# Designing a minibinder against a 14-3-3 beta-like protein

The target is tyrosine 3-monooxygenase/tryptophan 5-monooxygenase activation protein, beta polypeptide like isoform X1.

Target sequence: MDKSELVQKAKLAEQAERYDDMAAAMKAVTEGDIELSNEERNLLSVAYKNVVGARRSSWRVVSSIEQKMEGSDKKQQMVKEYREKIEKELKEICNDVLVLLDKYLIPKATPAESRVFYLKMKGDYFRYLAEVAVGEEKNSIIGNSQEAYKDAFEISKAEMQPTHPIRLGLALNFSVFYYEILNSPEQACKLAKTAFDEAIAELDSLNEESYKDSTLIMQLLRDNLTLWTSDNQGEGEDAEEGQEN

Starting binder sequence: DVVERIVRYVLRDNGLEDAVVEDVVSDGNGIFVKVRYGKGVVIVINITPLDDGMLIDVFFRDKEKGTKRSYRFILDDDDNLELVEKQELSSQ

The two are predicted to dock like this:
């Protein structure tokens, strides 16, 4: 199936809410080893965000049930095994994406925008692995996430406008990484506030093609800052942040 | 209309009641509006429909004064407009 047919299949699968099919189609496009267009890049991202998002959501529900259980040895074992099944699926999806990034996407990313997008995506999928990791491997996964975000962040500050939706989305997700993974609310707030302030200073650079994405992400940055500075620390902070464009 | 009410509020809040519009950019359904006034004043309005009204996010910048602000309003089905959040950001 040629690239054009695979892209059309991915769009059809999206409309039908069949995200596994969408991801498979865009994976096949990626494995064709030709640099993706912006449209194809976004289709790939949307597909895998939904595929992994379903597992992240399920994992949180089952994990919450597991943590609240009292005394039933048989029922606890079944819930644990179900959580482990979801974790296995989540890890397979994340590793699949990380292979695509390392083998096909990052090596071909020449424009700064593409490099930032894929390095942010690498940070994201290591962050999702970190959410479920335990034991000795967790620190390595966290380190890989942080390294990818830092690399993307340096390029975005050097090469992109503060209002660019990819730069804003990176700042948002990197701030969530500090808050949720590193338990570093001061650094999370500082990063989010700086990104928000710099975008506000350059509102003139918003254009018709990206203004919706940029303003949405600015709103998410403000929402996180409001949440993270509230006196009700710990209550609202289980909410998943990772809104991406 | 709600955009006019928002703009009037924000201009008054910033001492710009007499400001004259230089440029307006809007999408086709009025969900995004950017209004520029002279001397580096910009208001950006983003409207999100709700089941029972509208959520309205506003970003304001005055380059000459170094003022940056954000606002959040809710417009309910009874046409009540309420400011629910206002932040003054650092000035330079």
């Amino acid at each position: 199936m040629d690239k054009s047919e695979l892209v059309q299949k991915a769009k059809l699968a999206e409309q039908a809410e069949r995200y596994d099919d969408m991801a498979a189609a865009m994976k096949a496009v990626t494995e064709g080893d030709i640099e993706l267009s912006n449209e194809e890049r976004n289709l790939l991202s949307v597909a895998y965000k939904n595929v992994v998002g379903a597992r992240r959501s399920s994992w949180r529900v089952v994990s919450s049930i597991e943590q609240k259980m009292e005394g039933s040895d048989k029922k606890q074992q079944m819930v644990k095994e179900y959580r482990e099944k979801i974790e296995k699926e989540l890890k397979e999806i994340c590793n699949d994406v990380l292979v695509l990034l390392d083998k096909y996407l990052i090596p071909k990313a020449t424009p700064a925008e593409s490099r930032v997008f894929y390095l942010k995506m690498k940070g994201d999928y290591f962050r999702y692995l970190a959410e479920v990791a335990v034991g000795e491997e967790k620190n390595s996964i966290i380190g890989n996430s942080q390294e990818a975000y830092k690399d993307a962040f340096e390029i975005s500050k050097a090469e992109m406008q503060p209002t660019h939706p990819i730069r804003l989305g990176l700042a948002l997700n990197f701030s969530v990484f500090y808050y949720e993974i590193l338990n570093s609310p001061e650094q999370a707030c500082k990063l989010a506030k700086t990104a928000f302030d710099e975008a506000i200073a350059e509102l003139d650079s918003l254009n018709e093609e990206s203004y919706k994405d940029s303003t949405l992400i600015m709103q998410l940055l403000r929402d996180n800052l409001t949440l993270w500075t509230s006196d009700n620390q710990g209550e609202g902070e289980d909410a998943e942040e990772g809104q991406e464009n | 209309d709600v955009v006019e009410r928002i703009v009037r509020y924000v201009l008054r809040d910033n001492g710009l009641e007499d400001a004259v519009v230089e440029d307006v950019v809007s999408d086709g359904n009025g969900i995004f509006v950017k209004v520029r006034y002279g001397k580096g004043v910009v208001i950006v309005i983003n409207i999100t429909p709700l089941d029972d009204g509208m959520l309205i996010d506003v970003f304001f910048r005055d380059k000459e004064k170094g003022t940056k602000r954000s606002y959040r309003f809710i417009l309910d089905d009874d046409d009540n407009l309420e400011l629910v959040e206002k932040q003054e950001l650092s000035s330079q």

All structures and effects on binding described here are computational predictions, not measurements.

## Round 1: F59->T

Against the starting design, F59->T on the binder likely loses on binding. F59, on strand 4, lies against a hydrophobic patch formed by target residues F196, I200, L203 and M218. With threonine, the model finds no reliable bound arrangement. A short, polar side chain probably cannot cover the patch as the ring does, and F59 stays.

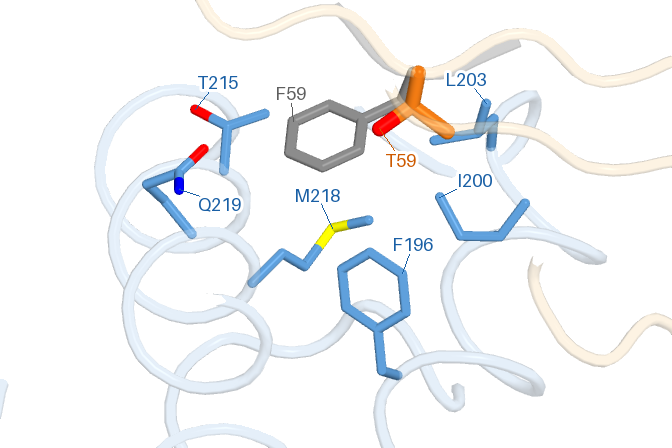
F59->T overlaid on the earlier pose near target F196, I200, L203 and M218, with the old side chain gray, the new one orange and target residues blue. Only one of the repeated predictions is pictured each time, with dashes for its possible hydrogen bonds; the description keeps to bonds found in a majority of the models.

## Round 2: F32->L

With F32->L, predicted binding is about level with the starting design. F32, on strand 2, rests against target Y211, which leucine only grazes. Elsewhere, binder D27 and G30 gain backbone hydrogen bonds with Y211, while binder K34 and E85 lose hydrogen bonds to the target. These shifts may offset one another, and the substitution is not kept.

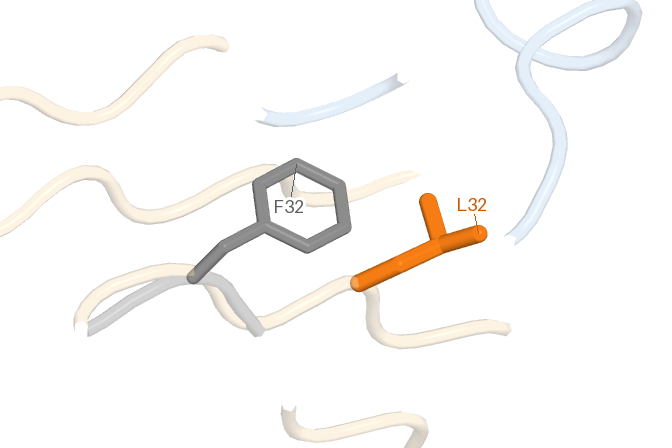
F32->L, with the old binder overlaid on the new pose and no target residue near enough to draw.

## Round 3: S70->D

For S70->D, the model predicts impaired binding. Binder S70, on strand 5, touches target F196 and R222 and hydrogen-bonds to the arginine. Aspartate might seem a natural partner for R222, but the variant cannot be placed with confidence. A larger, charged group may fit poorly beside the F196 ring, so serine stays.

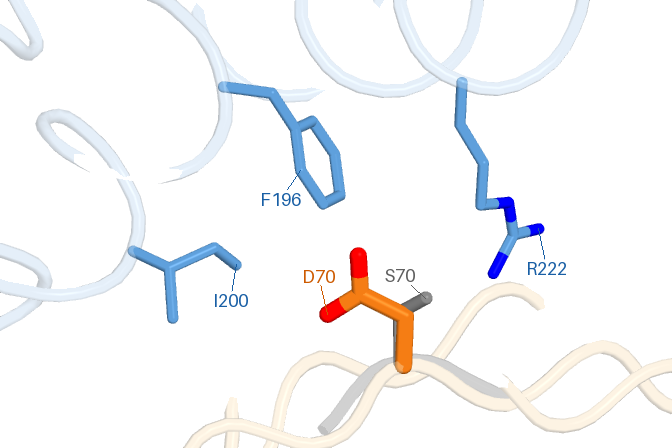
S70->D overlaid on the earlier pose, with target F196, I200 and R222.

## Round 4: F32->N

Against the starting design, F32->N likely loses on binding. The binder gives up the ring that meets target Y211, and no dependable pose emerges. Since leucine is tolerated here, the loss of hydrophobic character probably matters more than the loss of aromaticity. F32 is retained.

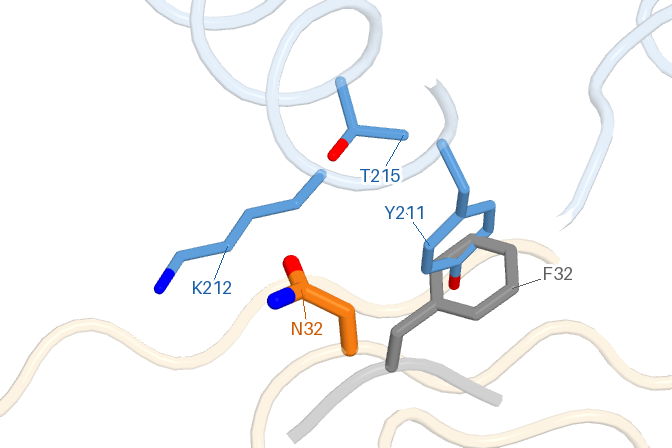
F32->N, with target Y211, K212 and T215.

## Round 5: Y71->H

Y71->H leaves predicted binding essentially flat. Binder Y71, on strand 5, engages target R222 through a backbone hydrogen bond. Histidine makes only marginal contact with R222, while binder V25 picks up contact with target Y211. The tyrosine side chain seems to contribute little, and the starting design remains the best so far.

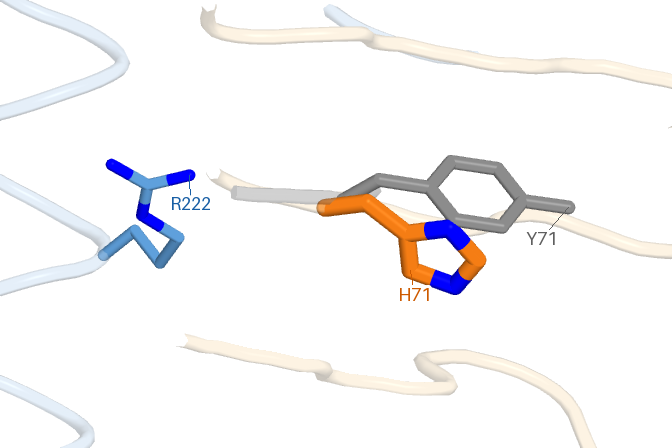
Y71->H, with target R222.

## Round 6: D27->W + F59->Y

For D27->W + F59->Y, the model predicts improved binding. On strand 1, binder D27 touches and hydrogen-bonds to target Y211. Tryptophan gives up that bond but spreads across target L206, N207, E208 and Y211, and binder F32 gains contact with L206. Y59 keeps the same hydrophobic partners as F59.

The broad indole ring is a plausible source of the gain, although this round cannot separate the two substitutions. Both are carried forward.

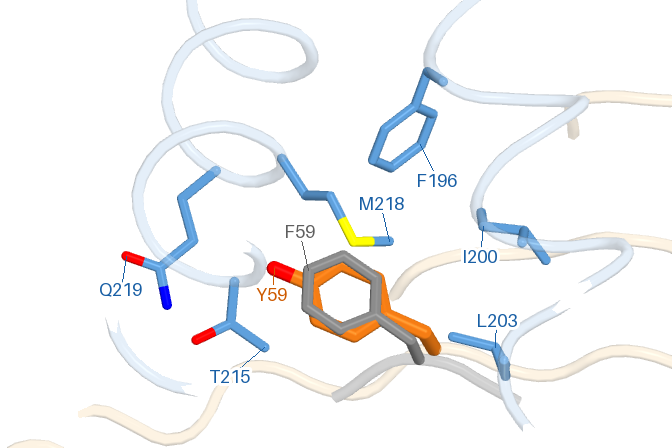
F59->Y, with target F196, I200, L203, T215, M218 and Q219.

## Round 7: K34->E + V44->I

Against the best design so far, K34->E + V44->I likely loses heavily on binding. In that design, binder K34 on strand 2 hydrogen-bonds to the backbone of target D204, and binder V44 on strand 3 touches target L203 and L206. The variant has no convincing bound pose.

Glutamate cannot donate lysine's hydrogen bond and brings negative charge near D204, while isoleucine may crowd the leucines. Either could be responsible, and neither is kept.

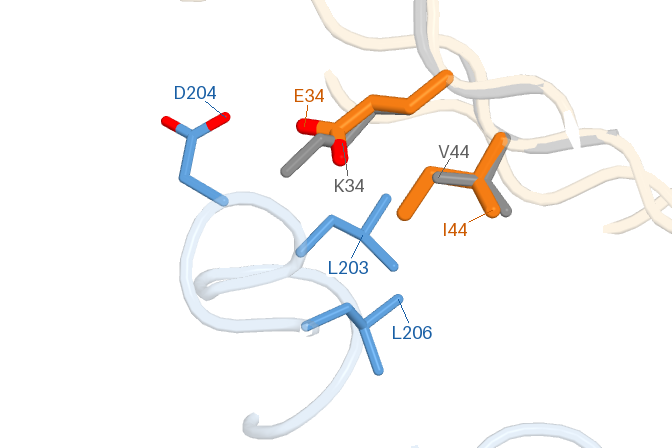
K34->E + V44->I overlaid on the earlier pose, with target L203, D204 and L206.

## Round 8: Q87->M

Q87->M raises predicted binding far above the best design so far. Binder Q87, on strand 6, only brushes target F196 and R222, whereas methionine settles against R222. Binder S70 also gains a hydrogen bond to R222, though binder D57 loses some contact with target Q219.

Arginine has a hydrocarbon stem beneath its charged tip, and a flexible, nonpolar side chain may suit that surface. M87 is carried forward.

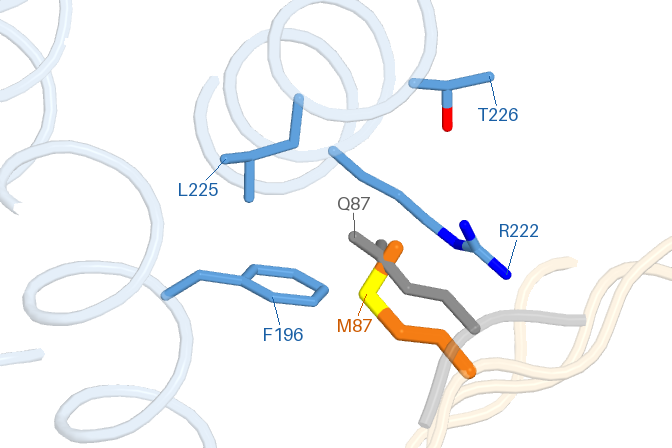
Q87->M, with target F196, R222, L225 and T226.

## Round 9: K68->T

For K68->T, the model predicts severely impaired binding. Binder K68, on strand 5, lies along target D197, I200 and A201 and forms a salt bridge with D197. With threonine, the binder's position becomes uncertain. Lysine probably serves twice, offering a long nonpolar stem and a positive tip, and it is retained.

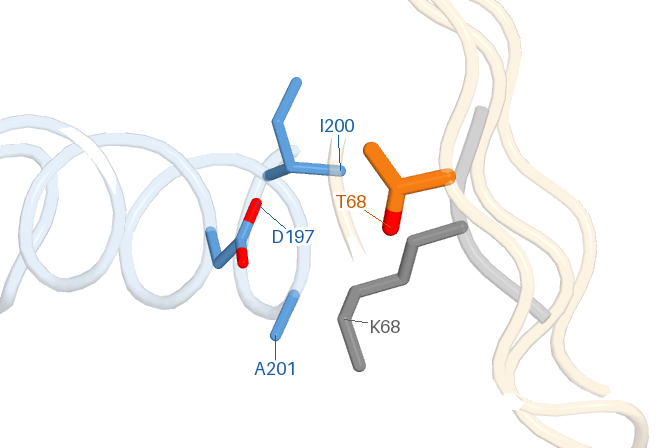
K68->T, with target D197, I200 and A201.

## Round 10: M87->D

Against the best design so far, M87->D likely loses on binding by a wide margin. Aspartate replaces methionine's close packing with a salt bridge to target R222, and binder D57 regains contact with target Q219.

A new salt bridge does not guarantee a gain, because a charged group must shed water to form it. Methionine outperforms both glutamine and aspartate, which suggests that this position needs nonpolar surface. M87 stays.

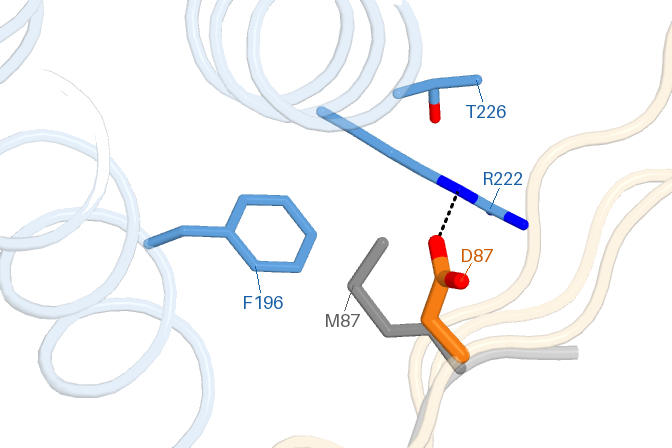
M87->D, with target F196, R222 and T226.

## Round 11: F32->W

With F32->W, predicted binding falls below the best design so far. Binder F32 now touches target L206, Y211 and T215, and tryptophan keeps L206 and Y211 but loses T215. Together with the leucine and asparagine results, this suggests a site suited to a hydrophobic side chain of moderate size. F32 is retained.

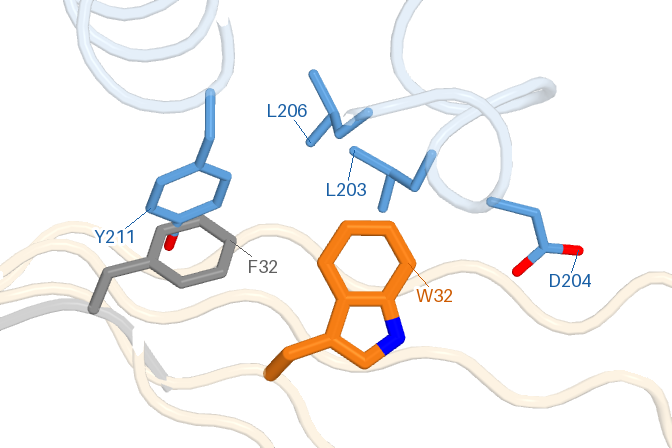
F32->W, with the old binder overlaid on the new pose, beside target L203, D204, L206 and Y211.

## Round 12: E85->D

For E85->D, the model predicts improved binding. Binder E85, on strand 6, lies against target R222, forms a salt bridge with it and hydrogen-bonds to target T226. Aspartate keeps only the salt bridge, so the contacts alone do not explain the gain. The shorter side chain may lose less freedom on binding. D85 is carried forward.

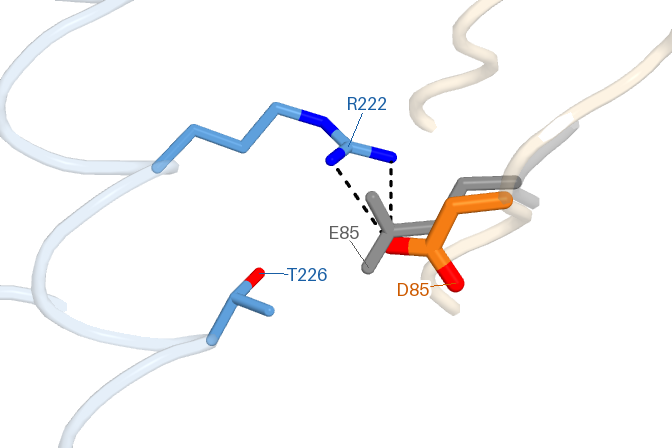
E85->D, with target R222 and T226.

## Round 13: V25->F + W27->D

Against the best design so far, V25->F + W27->D likely loses badly on binding. Both positions lie on the binder's strand 1. V25 has no stable target contact, and phenylalanine reaches target E208. Aspartate at 27 hydrogen-bonds to target Y211 and forms a salt bridge with target K212, but gives up tryptophan's coverage of the L206 to E208 loop. Binder G28 and S70 also lose backbone hydrogen bonds, while new contacts form with target D204 and L206.

The result fits round 6 in suggesting that W27 matters, although F25 may share the blame. Neither substitution is kept.

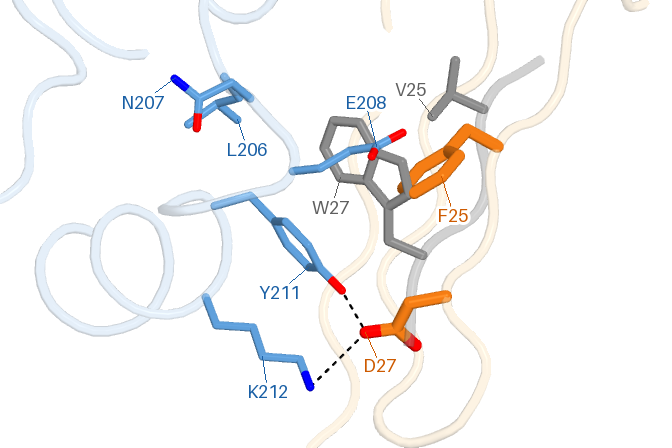
V25->F + W27->D, with target L206, N207, E208, Y211 and K212.

## Round 14: K68->T

K68->T, now made in the design carrying D85, sends predicted binding sharply down. This time a pose is available: threonine touches only target I200, losing A201 and the salt bridge with D197. Binder Y59 also loses target L203, and binder R61 loses I200. A new salt bridge between binder R36 and target D204 does not appear to compensate. The result supports the reading from round 9, and K68 stays.

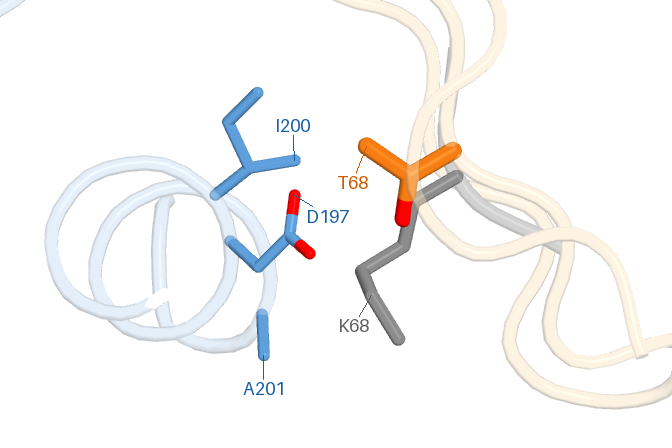
K68->T, with target D197, I200 and A201.

## Round 15: V25->F + N46->K

For V25->F + N46->K, the model predicts impaired binding. Neither valine nor phenylalanine at binder position 25 holds a steady contact here. On strand 3, lysine touches target T215 just as N46 does, without finding a salt bridge. Binder K34 and V44 even gain contacts with target L206, so the contacts leave the decline unexplained. Both substitutions are dropped.

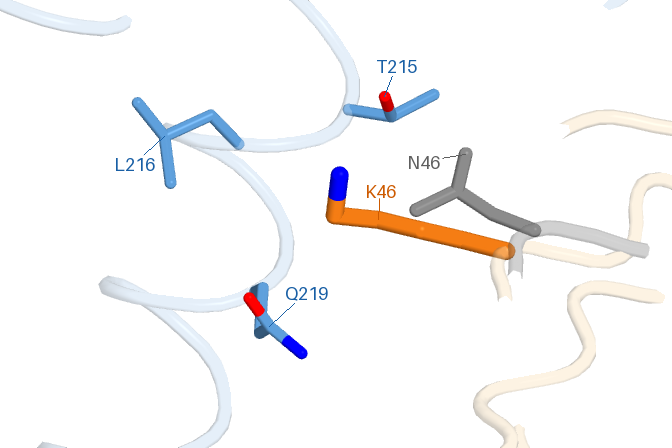
N46->K, with target T215, L216 and Q219.

## Round 16: V44->A + N46->K

Against the best design so far, V44->A + N46->K likely loses on binding. Binder A44 still touches target L203, though with less nonpolar surface than valine, and binder K46 reaches target L216 as well as T215. N46->K appears in this unfavorable pair and the previous one, which casts suspicion on it, but it is never tested alone. Neither substitution is kept.

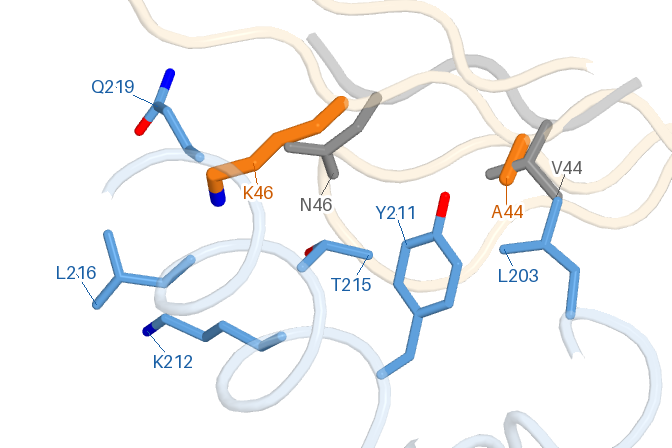
V44->A + N46->K, with target L203, Y211, K212, T215, L216 and Q219.

## What the target asks of a binder

The best design overall comes from round 12 and carries D27->W + F59->Y + E85->D + Q87->M. Its interface is modelled with confidence, and its predicted binding is far better than that of the starting design.

Final binder sequence: DVVERIVRYVLRDNGLEDAVVEDVVSWGNGIFVKVRYGKGVVIVINITPLDDGMLIDVYFRDKEKGTKRSYRFILDDDDNLELVDKMELSSQ

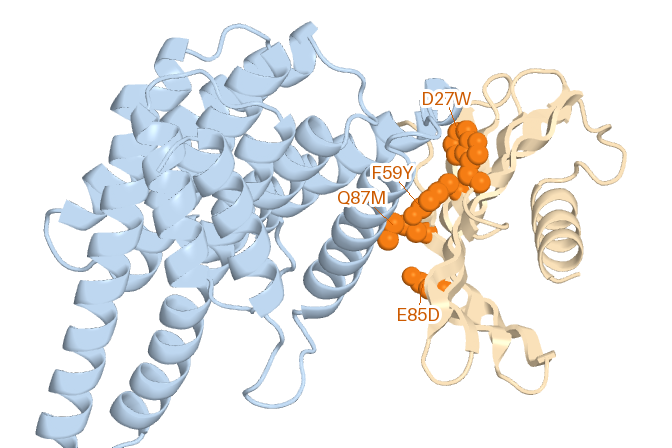
The final complex, with the target pale blue, the binder pale orange and the side chains that differ from the start as orange spheres.

The predictions favor a binder sheet that covers the target's exposed hydrophobic residues. Binder position 59 suits an aromatic ring over target F196, I200, L203 and M218. Near target L206 and Y211, the model favors a medium-sized hydrophobic residue at binder position 32 and, on evidence from paired substitutions, tryptophan at 27.

Around target R222, the preferred binder residues are a small serine at 70, a short acid at 85 and methionine at 87, which in the final model also touches target F196 and L225. Binder position 68 favors lysine, whose long side chain reaches target D197.

The predictions argue against threonine at binder positions 59 and 68, asparagine or tryptophan at 32, and aspartate at 70 or 87, despite the nearby arginine. Substitutions at 25, 34, 44 and 46 fare poorly only in pairs, so their individual effects remain uncertain. Charge pairing appears most useful on this target when it does not displace nonpolar packing.